# Fitting an antibody to the helical face of a YdhG-like protein

The surface this binder covers is mostly helical, with a hydrophobic patch, charged side chains around it, and a short loop whose backbone is open to hydrogen bonds. It belongs to a YdhG-like domain-containing protein from Aurantimicrobium, and the binder is an antibody Fv.

Target sequence: MAENKTVPTTASVADFMNSIDHPCRKADALILLEMMKNSSGVEPAMWGPNIVGFGSFHYRYASGHEGDMPVISFSPRKAAMSVYGVYYPGFEARIAEIGPYKTGKWCLYLGSFKSLNLEKLQSALDWAWNGGIPIISSELSH

Starting design: VH: QVQLVQSGAEVKKPGSSVKVSCKASGGTFSSPFGHWVRQAPGQGLEWIGRINLRYLTTNYNQKFKGRATITADKSTSTAYMELSSLRSEDTAVYYCARFGYGSSSGGYYWGQGTLVTVSS VL: QIQLTQSPSSLSASVGDRVTITCSASSSDVLIYWYQQKPGKAPKAWIYYTSRLVSGVPSRFSGSGSGTDYTLTISSLQPEDFATYYCQQREWKPTTFGGGTKVEIK

Predicted complex (target, then binder):
Amino acid sequence: MAENKTVPTTASVADFMNSIDHPCRKADALILLEMMKNSSGVEPAMWGPNIVGFGSFHYRYASGHEGDMPVISFSPRKAAMSVYGVYYPGFEARIAEIGPYKTGKWCLYLGSFKSLNLEKLQSALDWAWNGGIPIISSELSH
Amino acid sequence: QVQLVQSGAEVKKPGSSVKVSCKASGGTFSSPFGHWVRQAPGQGLEWIGRINLRYLTTNYNQKFKGRATITADKSTSTAYMELSSLRSEDTAVYYCARFGYGSSSGGYYWGQGTLVTVSS
Amino acid sequence: QIQLTQSPSSLSASVGDRVTITCSASSSDVLIYWYQQKPGKAPKAWIYYTSRLVSGVPSRFSGSGSGTDYTLTISSLQPEDFATYYCQQREWKPTTFGGGTKVEIK
Repeated sequence: MAENKTVPTTASVADFMNSIDHPCRKADALILLEMMKNSSGVEPAMWGPNIVGFGSFHYRYASGHEGDMPVISFSPRKAAMSVYGVYYPGFEARIAEIGPYKTGKWCLYLGSFKSLNLEKLQSALDWAWNGGIPIISSELSH
Repeated sequence: QVQLVQSGAEVKKPGSSVKVSCKASGGTFSSPFGHWVRQAPGQGLEWIGRINLRYLTTNYNQKFKGRATITADKSTSTAYMELSSLRSEDTAVYYCARFGYGSSSGGYYWGQGTLVTVSS
Repeated sequence: QIQLTQSPSSLSASVGDRVTITCSASSSDVLIYWYQQKPGKAPKAWIYYTSRLVSGVPSRFSGSGSGTDYTLTISSLQPEDFATYYCQQREWKPTTFGGGTKVEIK
């Protein structure tokens, strides 16, 4: 969670998805939307202007910083698909078989989904929804 | 082996109700959604609604809102779709389905279908 | 609601022909799934995520498309391919199907 000032909004996810003008990114974003619906069983919400998020949990760092964030989320960007909630430092094995990737502090950057193992991506999202929260919450609440 | 087995054919009079069952067996399902779809004779597929089997919440095609009720009994692994105030145009084969994802042909399941005939 | 318009509603073709059927969406923000249905049977999943074949589907089938226009193509029609094909979207409520395209023996 780099700087994260995004919060859930009432903005339309459908309108946001329609606004994606890069055809390959739009297609990949639709796939990821479906995958995250399947992992979570909940409806998405817009978190700020460009993050599609599923679920919510509250965090509090030892520094006193606190807020809410989605359990899993994504943001289609010009250079990559940013995926949140599936990568944490030390958990590289969870994402290793998905295919080509880059990472940031708490995020996974993916290129074209045509080059990825989508079944492995789905498994990572399932893990994140069912297991990632307890790990994050334990670390964050201390 | 994963399968969806539906209740048998029914003949109903206009104004009555029908309740179709769908029993899941043989394994686990990756998607949490159970769907209901119908097909009138010689016509295409029409989505009725779904149930989220994890949270037991439902969503309906607006055409059927107020007449269709989808429920589930986790203890018997059985979902139900009830359609009330039946009309002759409700004559159709009713399917339960799991709309899968990914490459596995075993991730996509449809029941065998239940013919409901509405006639006086 | 997203409307899916399939074209043609039916076609006649011979074994060995190249067959293309279309699915036009009322919005460009959909994934298209294709189903094959034979008389008296439930539909079978055929193509998912617009262009990916379900396991066991013959390689003569392909799916493609973007924007509002999507296609299913059979490169060389075989006797077992005579069926009705439906497109579907399910990302936006309500889930909708195309009207179907019946592929018949010429």

Each effect described here rests on a model's rating of a predicted interface, so structures and outcomes alike are computed, not measured. Numbering runs sequentially along each chain and follows no antibody scheme.

At the start, the heavy chain covers target Asn38 to Glu43 and reaches Glu119 and Gln122. The light chain lies over target Leu30, Ile31 and Leu118, with light-chain Arg90 pairing with target Glu34. Each variant is compared with the current lead, the best design so far.

## The helical face and CDR-L3

What happens with heavy-chain p.Gly34Leu/p.Tyr101Phe and light-chain p.Arg52Tyr?

Result: Predicted binding is improved, and this variant becomes the current lead. Light-chain Arg52 touches target Leu118 and hydrogen-bonds to the Phe113 backbone. Tyrosine does both and also reaches target Ile31 and Lys114, suggesting that a ring suits this largely nonpolar patch. Nearby, light-chain Ser51 gains hydrogen bonds to target Lys114.

Heavy-chain Phe101 keeps target Gln122 and trades Asn38 for Leu118 and Glu119, while heavy-chain position 34 has no stable contact either way. No single edit can take the credit.

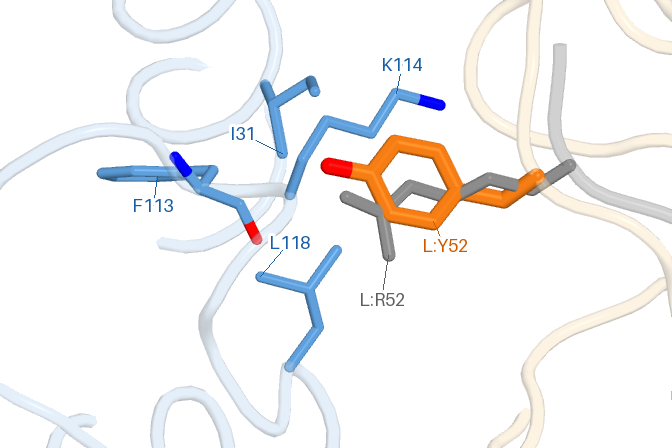
Light-chain p.Arg52Tyr beside target Ile31, Phe113, Lys114 and Leu118, with the old side chain gray, the new one orange and target residues blue. Dashes in these pictures mark polar contacts in a single prediction; a bond that most other predictions lack is treated as absent in the text.

What does light-chain p.Thr95Val do?

Result: Predicted binding is essentially unchanged, so the current lead stays. Valine swaps a hydroxyl for a methyl on a side chain of similar shape, and neither residue settles against the target.

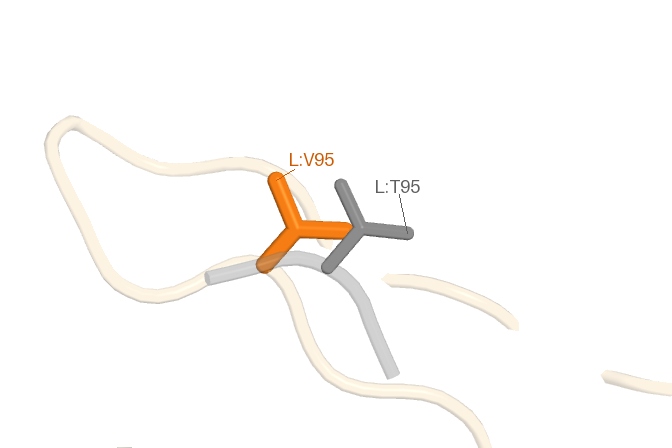
Light-chain p.Thr95Val, with no target residue close enough to draw.

How does light-chain p.Lys93Tyr fare?

Result: It scores level with the current lead and is set aside. Neither side chain holds a target contact. Elsewhere, heavy-chain Arg50 gains a salt bridge to target Glu43 while heavy-chain Tyr55 leaves target Gly41 and Val42, shifts that may cancel out.

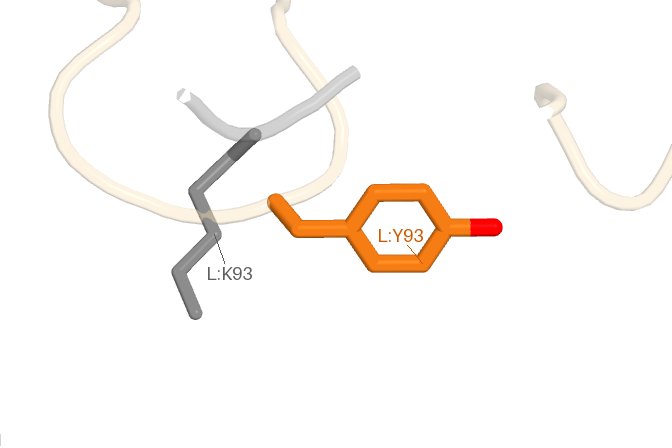
Light-chain p.Lys93Tyr, with no target residue in drawing range.

What comes of light-chain p.Trp92Phe?

Result: Computed binding goes up, and the edit is carried forward. Tryptophan rests on target Lys37, whereas phenylalanine sits against the nonpolar Ala14 and Leu33. Light-chain Tyr52 loses its backbone hydrogen bond along the way. The smaller ring may be easier to accommodate, but tryptophan reaches those same nonpolar residues in the starting design, so the contacts alone do not explain the gain.

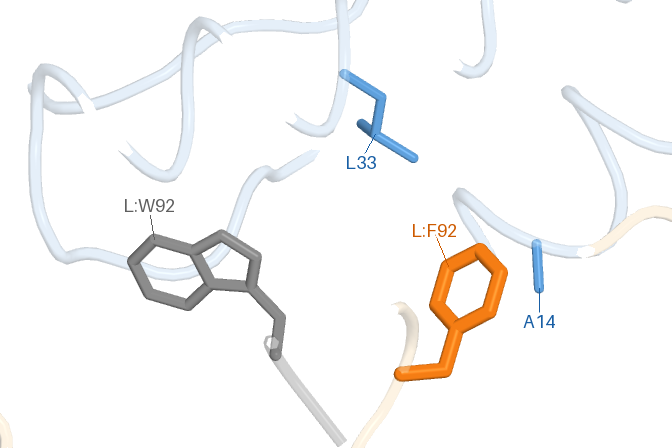
Light-chain p.Trp92Phe near target Ala14 and Leu33, with the old binder laid onto the new pose.

## The helix end, the hydrophobic patch and the rim

What is the effect of heavy-chain p.Arg54Leu/p.Ser103Phe?

Result: The variant scores far below the current lead and is dropped. Heavy-chain Arg54 hydrogen-bonds to the backbone of target Ser39 and Ser40 at the end of a helix, which a leucine side chain cannot do. Heavy-chain Ser103 just grazes target Glu119, an unlikely partner for a bulky nonpolar ring. Either edit could be responsible, and the variant cannot be placed reliably enough to read new contacts.

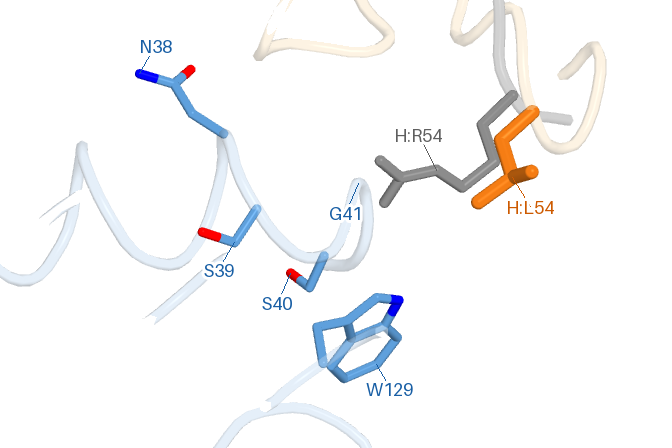
Heavy-chain p.Arg54Leu with target Asn38, Ser39, Ser40, Gly41 and Trp129.

How about heavy-chain p.Phe99Leu with light-chain p.Tyr52Val?

Result: Predicted binding is sharply reduced, and neither edit is kept. Light-chain Tyr52 spans target Ile31, Lys114 and Leu118, probably too wide a reach for valine. Heavy-chain Phe99 only brushes target Asn38, though it might support its own loop. The modelled binding mode is uncertain, so both explanations are inferences.

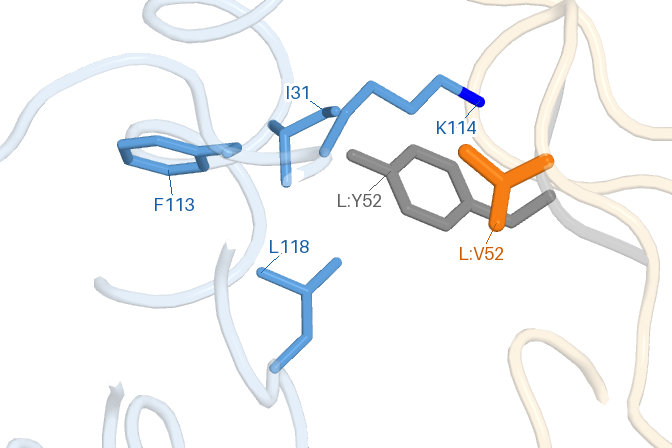
Light-chain p.Tyr52Val laid onto the earlier design's pose, beside target Ile31, Phe113, Lys114 and Leu118.

What does light-chain p.Lys93Tyr do now that its neighbour is Phe92?

Result: Computed binding goes down, so lysine stays. Again neither residue engages the target steadily. Heavy-chain Tyr55 loses target Val42 and light-chain Leu31 loses target Glu34, but other contacts form, leaving the cause unclear. An edit that is neutral in one background can carry a cost in another.

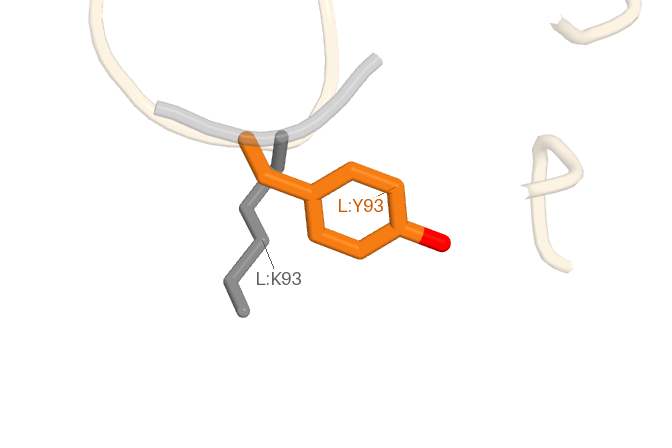
Light-chain p.Lys93Tyr, with no target residue near enough to show.

## Around target Lys114 and Glu34

Where does heavy-chain p.Phe101Gln with light-chain p.Ser51Gly/p.Tyr52Arg land?

Result: It scores below the current lead, which stands. Heavy-chain Phe101 lies against target Leu118, Glu119 and Gln122, while glutamine merely skims Asn38. Light-chain Gly51 loses serine's hydrogen bonds to target Lys114. Light-chain Arg52 keeps target Leu118 and bonds to the Phe113 backbone, but gives up Ile31 and Lys114. Thinner contact at all three positions plausibly explains the drop.

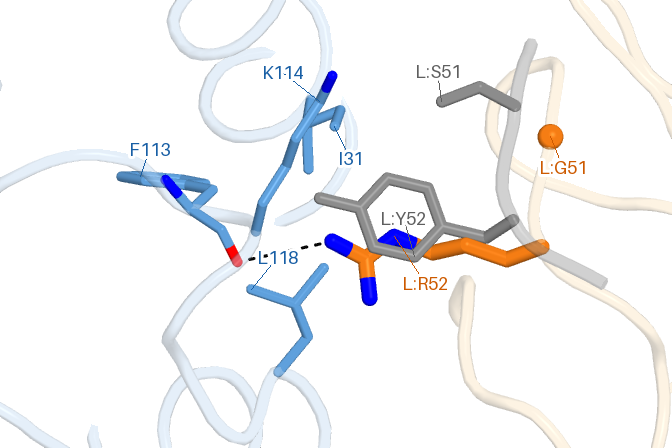
Light-chain p.Ser51Gly/p.Tyr52Arg with target Ile31, Phe113, Lys114 and Leu118.

What follows from light-chain p.Ser51Asp/p.Pro94Ser?

Result: The variant scores above the current lead and replaces it. Where light-chain Ser51 hydrogen-bonds to target Lys114, aspartate forms a salt bridge with that positive side chain. Light-chain position 94 has no lasting contact before or after, but removing proline may let the loop relax, since light-chain Phe92 now reaches target Gly41, Val42 and Glu43. Either edit, or both, could supply the gain.

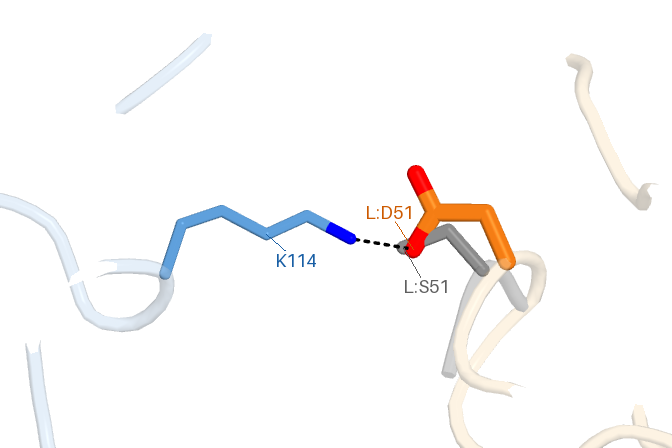
Light-chain p.Ser51Asp next to target Lys114.

How does the interface respond to light-chain p.Tyr33Trp?

Result: Computed binding holds about steady, and tyrosine is retained. Tyrosine hydrogen-bonds to target Glu34, whereas tryptophan leans against it. The broader ring may make up for the missing bond.

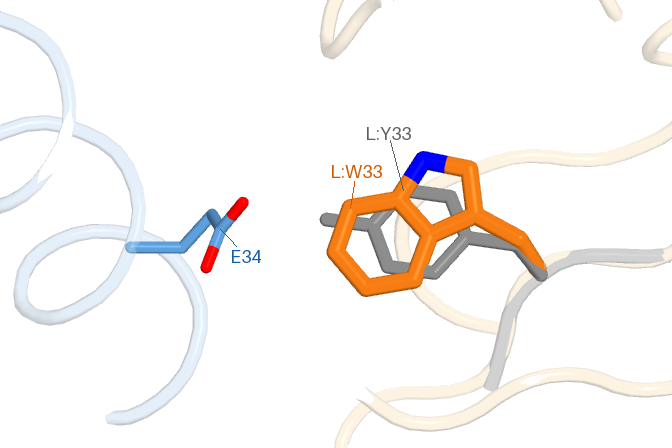
Light-chain p.Tyr33Trp next to target Glu34.

What about heavy-chain p.Phe101Tyr with light-chain p.Asp51Ser/p.Thr95Val?

Result: Predicted binding is reduced, and the variant is discarded. Both rings at heavy-chain position 101 contact target Asn38 and Gln122, and light-chain position 95 stays off the target. Light-chain Ser51 loses the salt bridge to target Lys114 with nothing in its place, making it the likeliest cause.

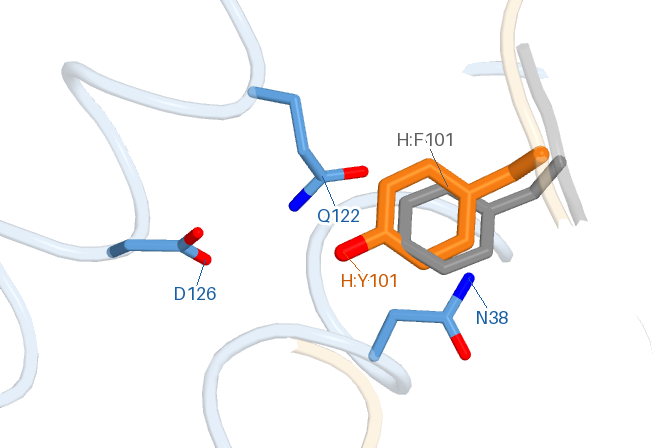
Heavy-chain p.Phe101Tyr with target Asn38, Gln122 and Asp126.

And heavy-chain p.Phe101Tyr with light-chain p.Asp51Ser/p.Phe92Trp?

Result: This combination also scores below the current lead and is not kept. Heavy-chain position 101 retains its partners, but the salt bridge to target Lys114 becomes a hydrogen bond. The ring at light-chain position 92 moves from target Lys37 and the Gly41 to Glu43 loop over to Val13, Ala14, Leu33 and Pro44, and light-chain Lys93 loses its salt bridge to target Glu43. Both lost charge pairs may contribute.

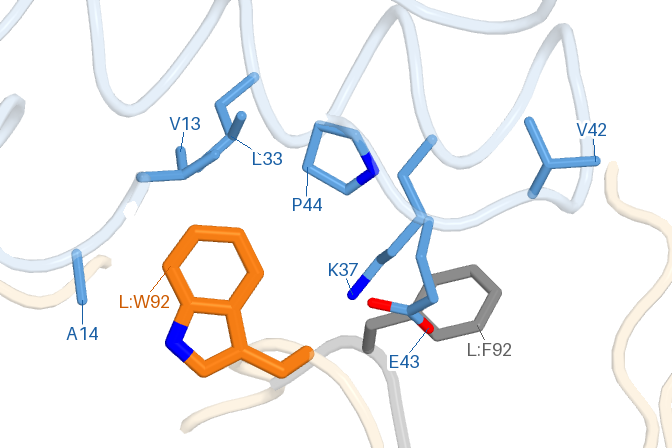
Light-chain p.Phe92Trp among target Val13, Ala14, Leu33, Lys37, Val42, Glu43 and Pro44.

## CDR-L1 and the heavy-chain loops

What happens with heavy-chain p.Ser103Lys and light-chain p.Val30Leu/p.Tyr33His?

Result: Computed binding goes down, leaving the current lead in place. Heavy-chain Ser103 hydrogen-bonds to target Glu119, which lysine hardly reaches despite its complementary charge. Light-chain His33 likewise loses tyrosine's hydrogen bond to target Glu34, perhaps because it is shorter. Light-chain position 30 only grazes target Leu30 either way, so the lost polar contacts are the probable cause.

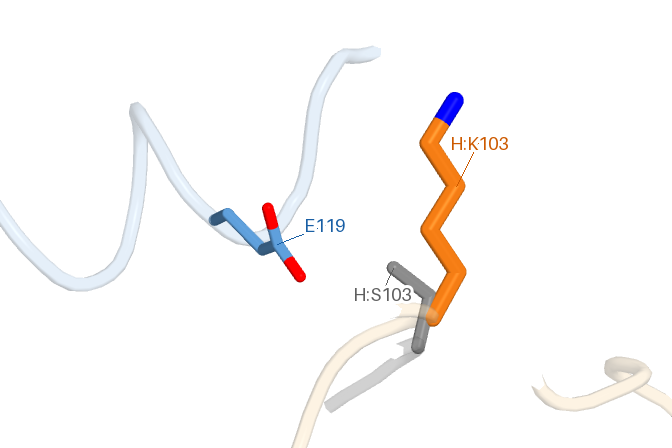
Heavy-chain p.Ser103Lys next to target Glu119.

How does light-chain p.Val30Tyr compare?

Result: It scores about the same as the current lead and is not adopted. Both side chains make only glancing contact with target Leu30, so the added bulk appears to go unused.

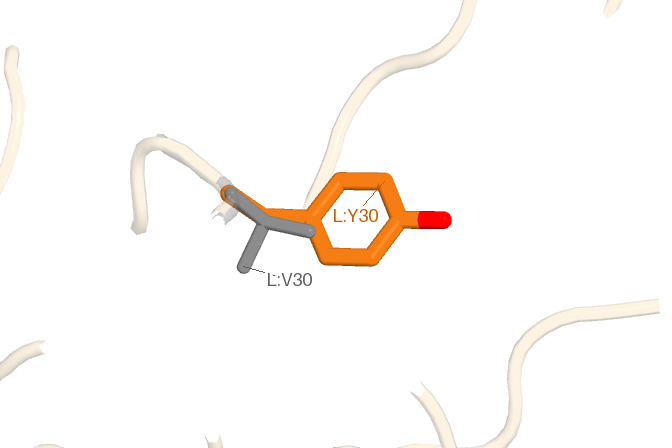
Light-chain p.Val30Tyr, with no target residue close enough to draw.

What does heavy-chain p.Ser31His/p.Phe33Trp do?

Result: Computed binding goes down steeply, and both edits are rejected. Heavy-chain Ser31 hydrogen-bonds to target Asn38, while histidine sits against Gln122 instead. Heavy-chain Phe33 rests on target Lys37 and Gly41, which tryptophan scarcely meets. Heavy-chain Tyr55 and light-chain Phe92 also lose contacts around the target loop, suggesting that the larger side chains disturb a close fit.

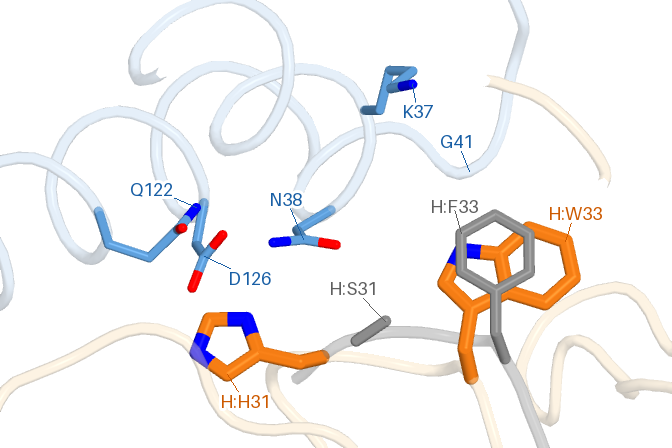
Heavy-chain p.Ser31His/p.Phe33Trp with target Lys37, Asn38, Gly41, Gln122 and Asp126.

What is the effect of heavy-chain p.Phe101Tyr alone?

Result: Predicted binding is about unchanged, and phenylalanine stays. Either ring lies against target Asn38 and Gln122. The hydroxyl seems to matter little, which points to the light-chain edits as the cause of the earlier losses that include this swap.

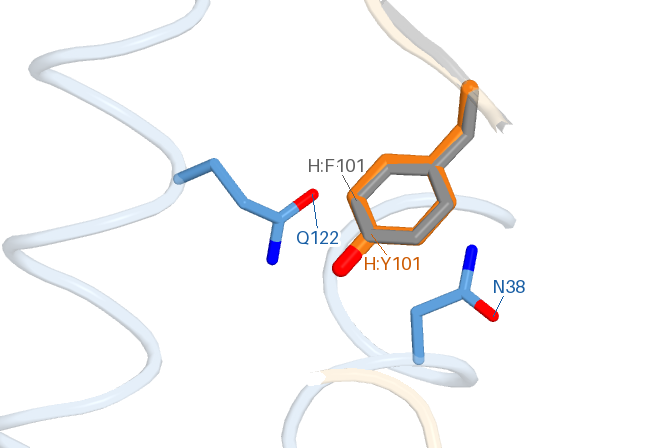
Heavy-chain p.Phe101Tyr beside target Asn38 and Gln122.

How does heavy-chain p.Ser30His with light-chain p.Leu31Trp fare?

Result: Predicted binding is greatly reduced, and the current lead stands. Light-chain Leu31 nestles against target Leu30, Ile31 and Glu34, where tryptophan may be too large. Heavy-chain Ser30 only skirts target Asn38 and Asp126. The variant has no dependable modelled position, and neither edit can be blamed alone.

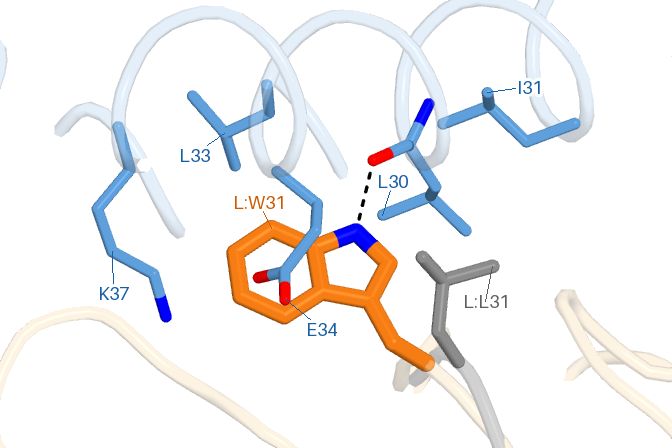
Light-chain p.Leu31Trp with target Leu30, Ile31, Leu33, Glu34 and Lys37.

## The whole interface

The best design carries heavy-chain p.Gly34Leu/p.Tyr101Phe and light-chain p.Ser51Asp/p.Arg52Tyr/p.Trp92Phe/p.Pro94Ser. It scores far above the start, and its interface is predicted with confidence.

Final design: VH: QVQLVQSGAEVKKPGSSVKVSCKASGGTFSSPFLHWVRQAPGQGLEWIGRINLRYLTTNYNQKFKGRATITADKSTSTAYMELSSLRSEDTAVYYCARFGFGSSSGGYYWGQGTLVTVSS VL: QIQLTQSPSSLSASVGDRVTITCSASSSDVLIYWYQQKPGKAPKAWIYYTDYLVSGVPSRFSGSGSGTDYTLTISSLQPEDFATYYCQQREFKSTTFGGGTKVEIK

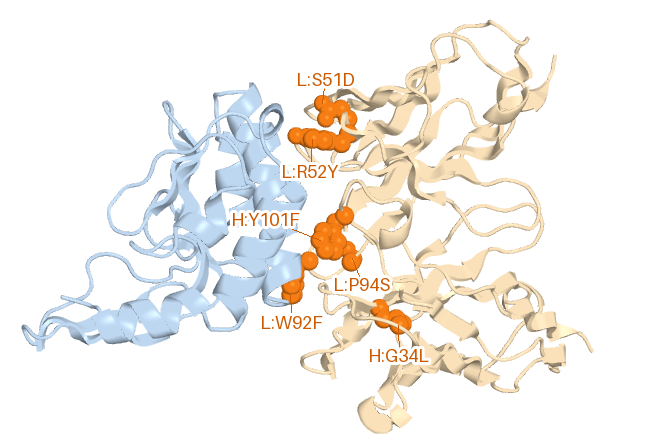
The final complex, with the target pale blue, the binder pale orange and side chains that differ from the start as orange spheres.

The predictions favor covering the hydrophobic patch at target Leu30, Ile31 and Leu118 with light-chain Leu31, Tyr49 and Tyr52. Around it, the preferred design matches charges: light-chain Asp29, Asp51, Arg90 and Lys93 meet target Lys26, Lys114, Glu34 and Glu43, respectively. Phenylalanine is favored over tryptophan at light-chain position 92, while either tyrosine or tryptophan serves at light-chain position 33.

On the heavy chain, the favored pattern is small hydrogen-bonding residues at positions 31 and 103, facing target Asn38 and Glu119, with phenylalanine at heavy-chain position 33 and phenylalanine or tyrosine at 101. Heavy-chain Asn52, Arg54 and Tyr55 supply hydrogen bonds to the target backbone from Ser39 to Gly41.

The cautions come mostly from combined edits, so they are less certain for any one position. The predictions disfavor enlarging light-chain Leu31 or heavy-chain Ser31, Phe33 and Ser103, removing the rings at light-chain position 52 or heavy-chain positions 99 and 101, and giving up the polar contacts of light-chain Asp51 or heavy-chain Arg54.